User: The target is SKA complex subunit 1 from amniotes, part of a complex linking kinetochores to spindle microtubules. The binder is an 84-residue minibinder.

Target sequence: MPFITSDEFNGIPAYMKSRLTYCQINDVIKEINKAVLSKYKILHQPKKSTMSSATRNLYHRFIDEETKDTKGHYFIVEADIKEFTALKIDKRFHVMLNILRHCRRLSEVRGGGLTRYVIT

Starting binder: NSSNSSSEEEEEELFEEMYALLQKDIEEFKKRAENLSKEILEELMLDIILEYFDAEEDGDEKRMKEAEEKAKLLEYFLKKAESQ

Here is the predicted structure of the unmutated complex.
């Protein structure tokens, strides 16, 4: 996921920028990119027998989360952000996710009580 | 790590009350907003920003404009609270 440009940041409504900085939004992208890499590294590992019990549980969860609407796309869920990053999942974080959606860095796919963030 | 659960419950009740006023009775909101803490005003602003983005996803320009007006009002009270 590429960083937000200065022009894109300046296009965000001014009232939202009173609490958010250019650096904060791009730090979220950096952490999301880390989570995506960590997830797909586990999924693409050919050696299941070398996985720890915790890693194997993650692998099975990732498989179970796949849907026909996410096939061929990289995606993460909130649990992946909790697992692989130190980001606090609060209202401010959700505002930043909506900014990223507005800037077309991700889209939301909802199903089965789960929201999937598809990297675009 | 001190527990202030009674104080937090009072703040949550105040937040919900003020959020309802912001949605239904803007003139009463304005009168009571003078006494709101910066923290409550900030939490109200976050919810209004989330409403804006929900409206944007739905393509609902009316709700977007309403959220913008509420955000401008909250920004006024936030700036007032921060200037002291």

Where does it sit?

Expert: Its third and fourth helices face a site that includes target Tyr15, Met16 and Arg19, plus a helical stretch bearing Lys91, His94, Val95 and Asn98. All structures and outcomes here come from computation, not experiment.

User: Compare each design with the best design so far. Categorise the binder substitution phenylalanine 53 to aspartate: affinity-enhancing, affinity-reducing or affinity-neutral.

Expert: Strongly affinity-reducing, as predicted. Phe53, in the third helix, packs against target Met16, Asn98, Ile99 and His102. With aspartate, no reliable pose emerges. A short, charged side chain probably cannot replace the ring on this partly nonpolar surface.

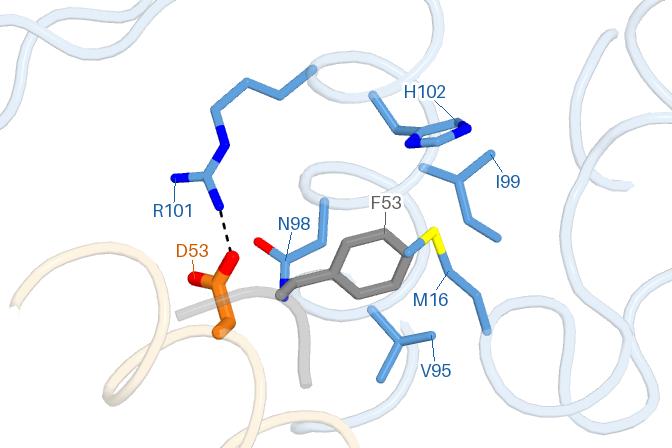
Phenylalanine 53 to aspartate near target Met16, Asn98 and Ile99, with the old side chain gray, the new orange and target residues blue. Dashes in these pictures mark polar contacts in a single prediction; the text goes by what most predictions agree on, which may be fewer bonds.

User: Your verdict on leucine 46 to phenylalanine with phenylalanine 53 to methionine: help, hindrance or neither?

Expert: A major predicted hindrance. Leu46, also in the third helix, originally rests against target Lys91. Both replacements are hydrophobic, yet the binder cannot be placed confidently, and their effects cannot be separated.

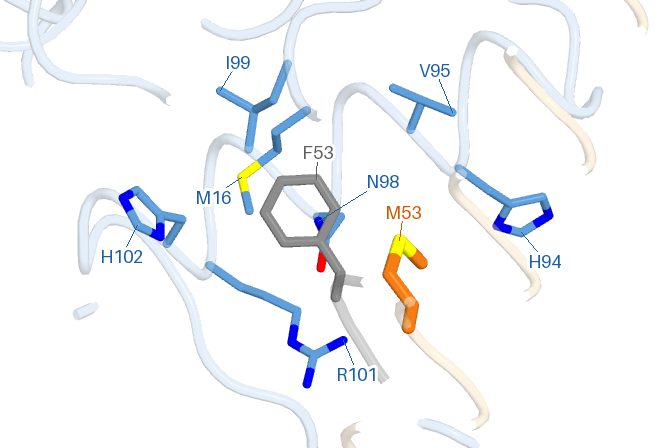
Phenylalanine 53 to methionine near target Met16 and Asn98.

User: Imagine phenylalanine 53 to aspartate with serine 83 to alanine. How would affinity compare?

Expert: Much lower predicted affinity. Asp53 keeps only target Asn98 from the ring's former partners. Position 83, in the fourth helix, makes no consistent contact either way, so lost ring packing is the likely cause.

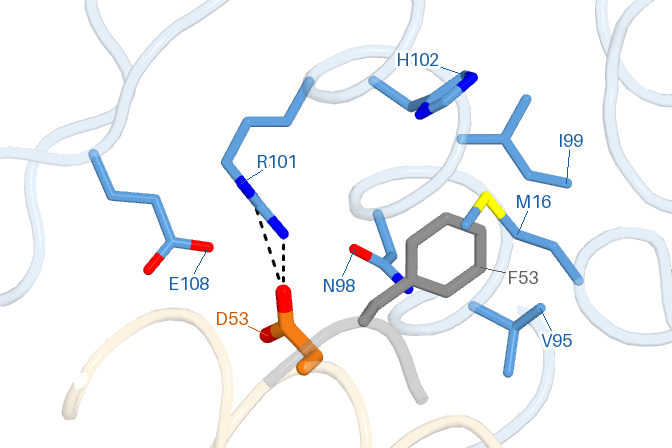
Phenylalanine 53 to aspartate near target Asn98 and Ile99.

User: Does alanine 71 to serine weaken binding?

Expert: No, it is predicted to strengthen it, and Ser71 carries forward. Both side chains pack against target Tyr15 from the fourth helix. Elsewhere, binder Glu43 gains packing with target Lys91, and binder Glu57 a salt bridge with target Arg110. The local contacts don't explain why the added hydroxyl helps.

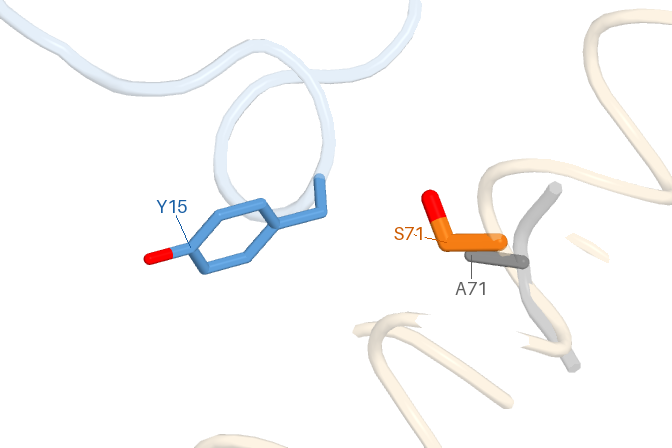
Alanine 71 to serine beside target Tyr15.

User: Sort leucine 50 to histidine: stronger binder, weaker binder or no change.

Expert: A much weaker binder, by prediction. From the third helix, Leu50 lies against target Lys91, His94 and Val95, whereas histidine only grazes target His94 and Asn98. A flat, polar ring apparently suits this patch less than a branched hydrocarbon.

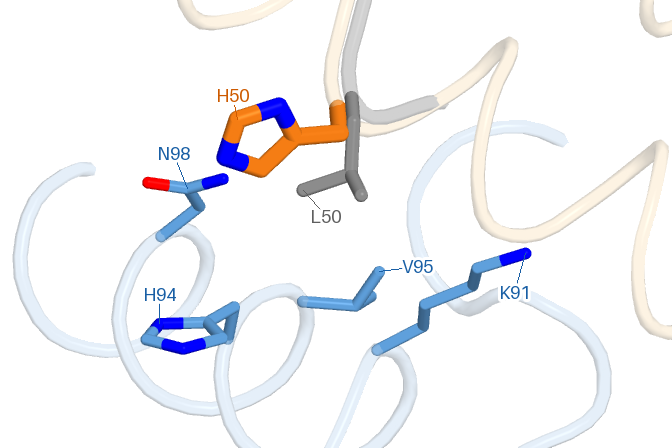
Leucine 50 to histidine near target Lys91, His94 and Val95.

User: True or false: phenylalanine 53 to aspartate with glutamate 68 to arginine weakens binding.

Expert: True, predicted binding falls sharply. Asp53 hydrogen-bonds to target Asn98 but loses target Met16. Position 68, in the fourth helix, packs against target Tyr15 with either charge. The hydrogen bond seems a poor exchange for the ring.

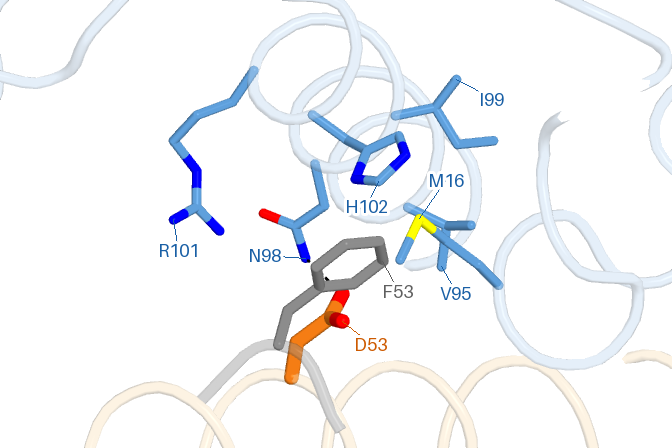
Phenylalanine 53 to aspartate near target Met16 and Asn98.

User: Which category fits leucine 46 to phenylalanine with phenylalanine 53 to leucine?

Expert: Strongly affinity-reducing in the prediction. The original leucine contacts target Lys91 and Arg92, and the original ring target Met16 and Asn98. Swapping them preserves composition but leaves no dependable pose, suggesting that placement matters beyond overall hydrophobicity.

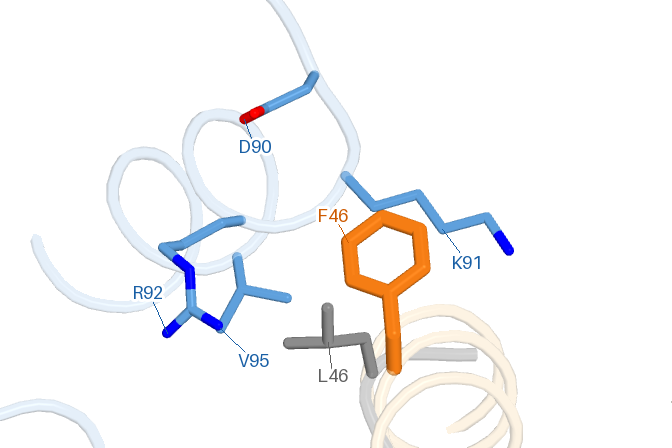
Leucine 46 to phenylalanine, laid onto the earlier pose, near target Lys91 and Arg92.

User: Are phenylalanine 15 to alanine and leucine 46 to alanine together a help or a hindrance?

Expert: A large predicted hindrance. Binder Phe15, in the first helix, only brushes target Lys91, and alanine loses that. Ala46 trades packing against target Lys91 and Arg92 for glancing contact with Lys91 and Val95. Lost interface bulk may be responsible, though shrinking binder Phe15 could also disturb the fold.

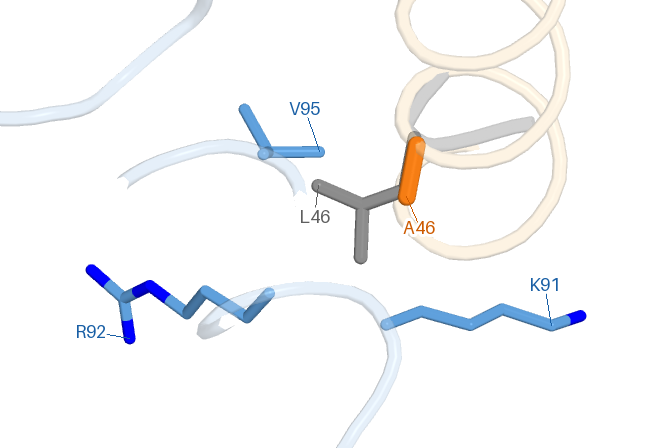
Leucine 46 to alanine near target Lys91, Arg92 and Val95.

User: Picture aspartate 47 to threonine with phenylalanine 53 to aspartate. How would affinity compare?

Expert: Far lower, as modelled. In the third helix, Thr47 replaces a salt bridge and packing against target Lys91 with a hydrogen bond. Asp53 bonds to target Asn98 and Arg101, but both it and binder Tyr52 lose target Met16. Those polar links apparently cannot compensate.

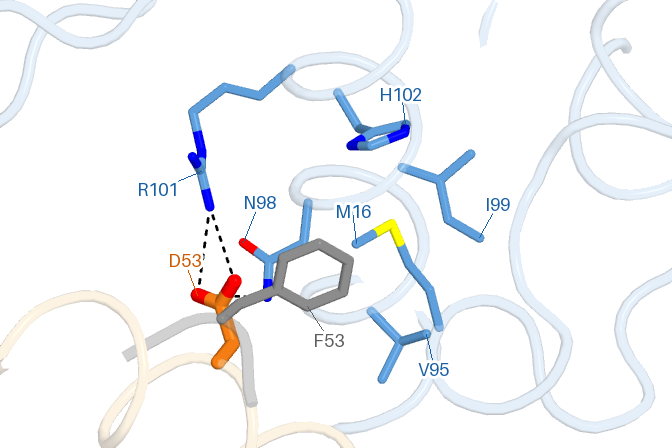
Phenylalanine 53 to aspartate near target Met16, Asn98 and Arg101.

User: Does leucine 46 to phenylalanine with isoleucine 49 to alanine make a weaker binder?

Expert: No, a stronger one is predicted, and both substitutions are kept. Phe46 retains target Lys91 and Arg92 and adds Ser18, Leu20 and Val95. A helical turn away, Ala49 gives up target Met16 and Ser18 but keeps Val95. Binder Met45 gains a backbone hydrogen bond to target Ser18, and it and binder Leu78 now pack against target Arg19. Alanine may make room for the ring, though neither substitution is tested alone. Unlike the earlier Phe46 designs, this one retains Phe53.

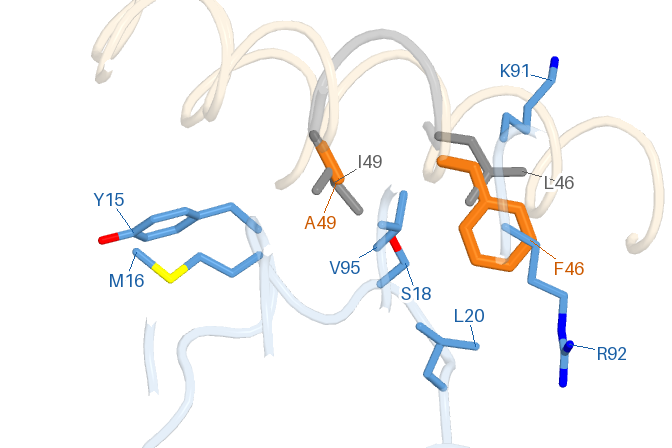
Leucine 46 to phenylalanine and isoleucine 49 to alanine near target Ser18, Leu20 and Val95.

User: Stronger, weaker or unchanged: phenylalanine 15 to tryptophan with phenylalanine 53 to leucine?

Expert: Much weaker, computationally, with no trustworthy pose. Binder Phe15 only skims target Lys91, while Phe53 covers target Met16 and Asn98. Leucine may cover too little, though bulky tryptophan could contribute.

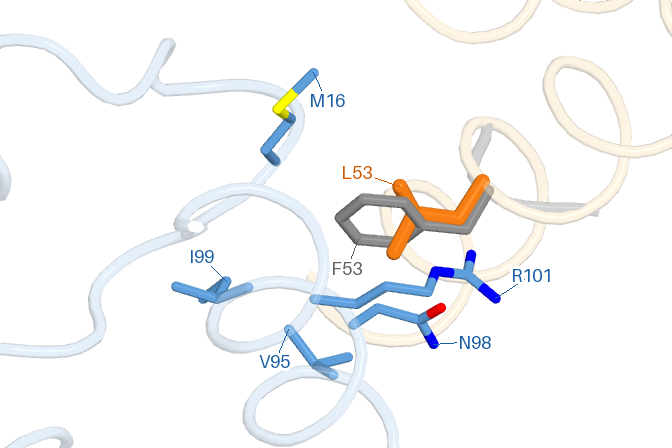
Phenylalanine 53 to leucine, laid onto the earlier pose, near target Met16 and Asn98.

User: True or false: phenylalanine 53 to glutamine with glutamate 82 to tyrosine weakens binding.

Expert: True, and the predicted loss is large. The pair removes the ring against target Met16 and the fourth-helix carboxylate that pairs with target Arg19. The binder's placement becomes uncertain, and either loss could matter.

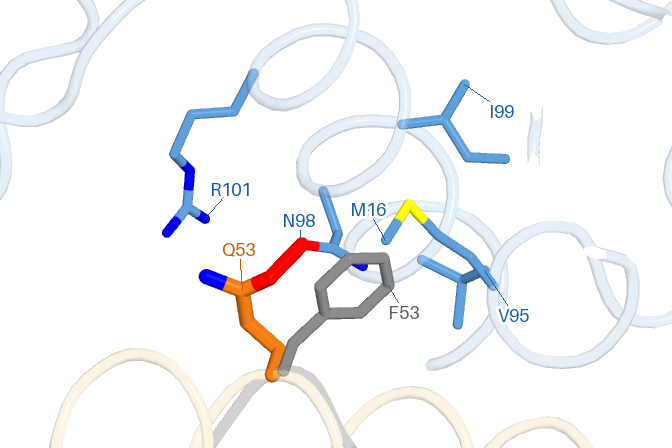
Phenylalanine 53 to glutamine near target Met16 and Asn98.

User: Categorise phenylalanine 53 to aspartate with glutamate 68 to arginine on the current background.

Expert: Strongly affinity-reducing, by prediction. The original residues pack against target Met16, Asn98 and Tyr15, but this design has no convincing pose. Having Phe46 and Ala49 does not rescue the pair.

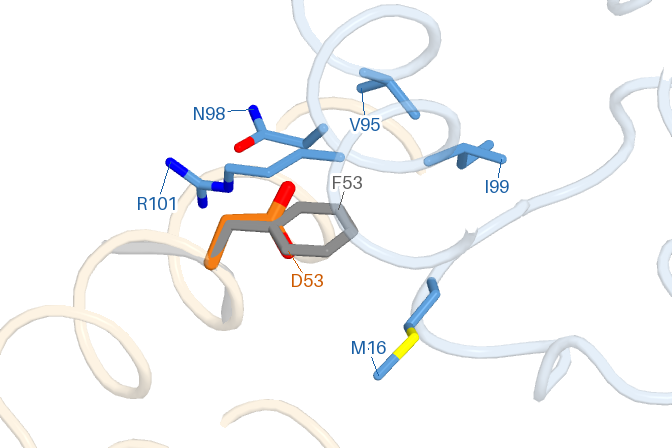
Phenylalanine 53 to aspartate, laid onto the earlier pose, near target Met16 and Asn98.

User: Your verdict on glutamate 42 to lysine with glutamate 68 to isoleucine?

Expert: A substantial predicted hindrance. Glu42, in the third helix, lightly touches target Arg19, and lysine does not. Ile68 still meets target Tyr15, while binder Glu43 loses packing with target Lys91. Removing negative charge near a basic site may hurt, but these modest contact changes hardly explain so large a drop.

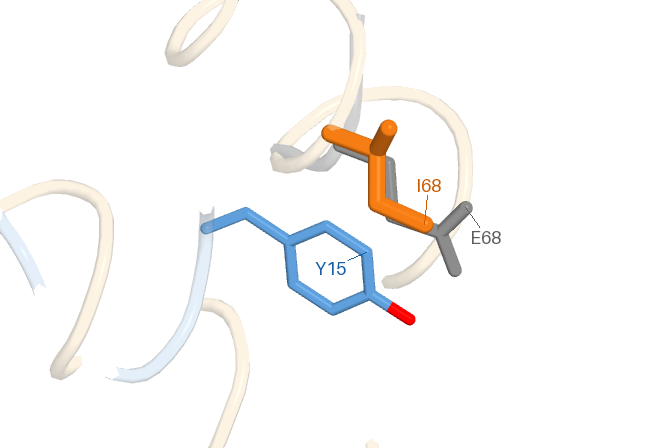
Glutamate 68 to isoleucine beside target Tyr15.

User: Suppose the third helix has glutamate 43 to arginine and glutamate 57 to aspartate. How would affinity compare?

Expert: Much lower predicted affinity. Arg43 loses glutamate's salt bridge and packing with target Lys91, and binder Phe46 loses that lysine too. The shorter Asp57 pairs with target Arg101 instead of Arg110. Charge reversal beside the lysine is a plausible cause, though it is not isolated.

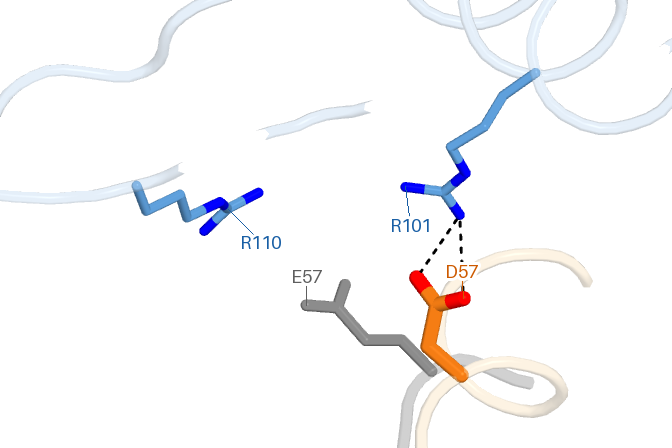
Glutamate 57 to aspartate near target Arg101 and Arg110.

User: Does phenylalanine 53 to methionine with serine 71 to leucine weaken binding?

Expert: Yes, greatly, in the prediction, and no clear pose remains. Flexible methionine may not reproduce the ring's fit against target Met16 and Asn98, and leucine may crowd target Tyr15 where serine fits.

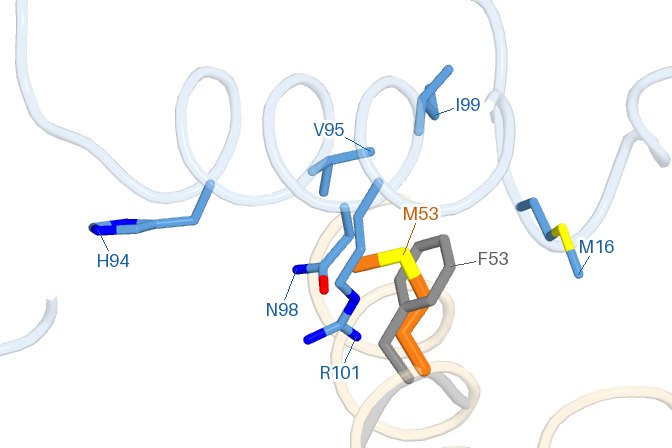
Phenylalanine 53 to methionine, laid onto the earlier pose, near target Met16 and Asn98.

User: Which bin suits phenylalanine 46 to aspartate with leucine 78 to glutamate: stronger, weaker or no change?

Expert: Far weaker, as computed. Asp46 hydrogen-bonds to target Ser18 and pairs with target Arg92, but loses target Leu20, Lys91 and Val95. In the fourth helix, Glu78 adds a salt bridge to target Arg19, while binder Glu75 loses its own. The new charge pairs probably cannot repay the lost nonpolar packing.

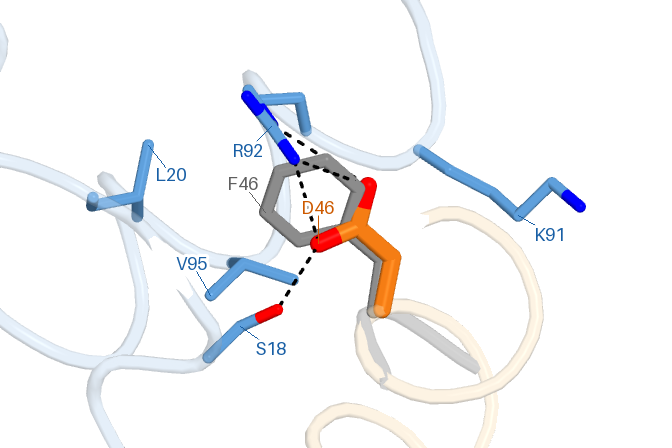
Phenylalanine 46 to aspartate near target Ser18, Leu20, Arg92 and Val95.

User: True or false: tyrosine 52 to histidine with glutamate 68 to aspartate weakens binding.

Expert: True, predicted binding drops steeply, with no credible pose. Tyr52, in the third helix, packs against target Tyr15 and Met16, and Glu68 against the same tyrosine. Both replacements are shorter and may leave that patch poorly covered.

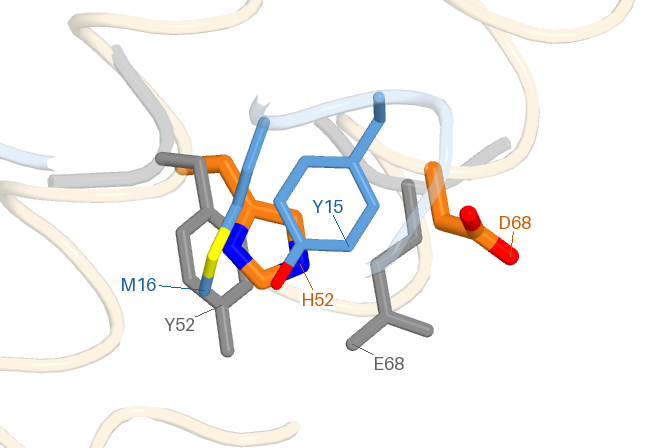
Tyrosine 52 to histidine and glutamate 68 to aspartate near target Tyr15 and Met16.

User: Categorise aspartate 47 to threonine with leucine 78 to isoleucine.

Expert: Affinity-enhancing, as predicted, and both are kept. Thr47 hydrogen-bonds to target Lys91 in place of aspartate's salt bridge and packing, while Ile78 packs against target Arg19 as leucine does. Binder Met45 loses its backbone bond to target Ser18, and binder Lys38 nears the like-charged target Arg19. These contacts don't explain the gain, and neither substitution earns sole credit. The earlier Thr47 design's loss probably reflects its Asp53.

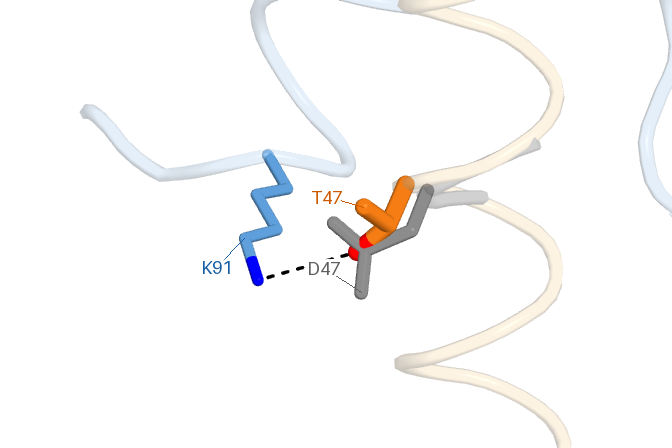
Aspartate 47 to threonine beside target Lys91.

User: Which design is best overall?

Expert: The one combining Phe46, Thr47, Ala49, Ser71 and Ile78. It is predicted to bind far better than the start, with a confidently modelled interface.

Final binder: NSSNSSSEEEEEELFEEMYALLQKDIEEFKKRAENLSKEILEELMFTIALEYFDAEEDGDEKRMKEAEEKSKLLEYFIKKAESQ

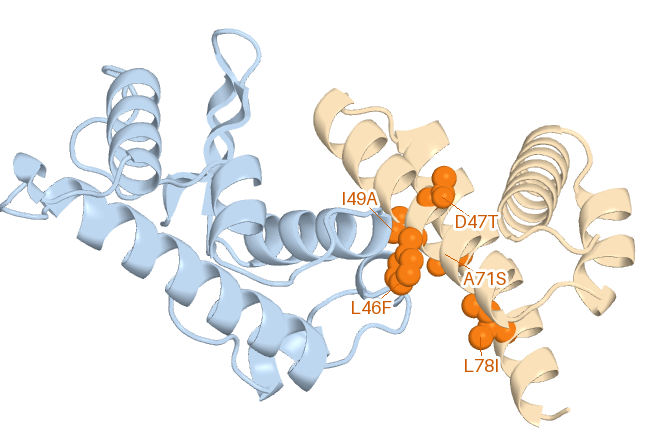
The final complex, with the target pale blue, the binder pale orange and side chains that differ from the start as orange spheres.

User: What does this target want from a binder?

Expert: The predictions favor a hydrophobic face on the third helix: Phe53 against target Met16 and Asn98, Leu50 against target His94 and Val95, and Phe46, paired with a small Ala49, spanning target Leu20 to Arg92.

Around that face, the best design meets target Tyr15 with Tyr52, Glu68 and a small Ser71. It offers target Lys91 an acidic Glu43 and a hydrogen-bonding Thr47. Against target Arg19, it packs Met45 and Ile78 and forms salt bridges through Glu75 and Glu82.

The predictions argue against replacing Phe53, since every design that does so fares far worse, and against histidine at binder position 50. Paired substitutions also caution against shrinking position 46, shortening 52 and 68 together, or placing positive charges at 42 or 43. Above all, they favor keeping the central nonpolar packing over trading it for hydrogen bonds or salt bridges.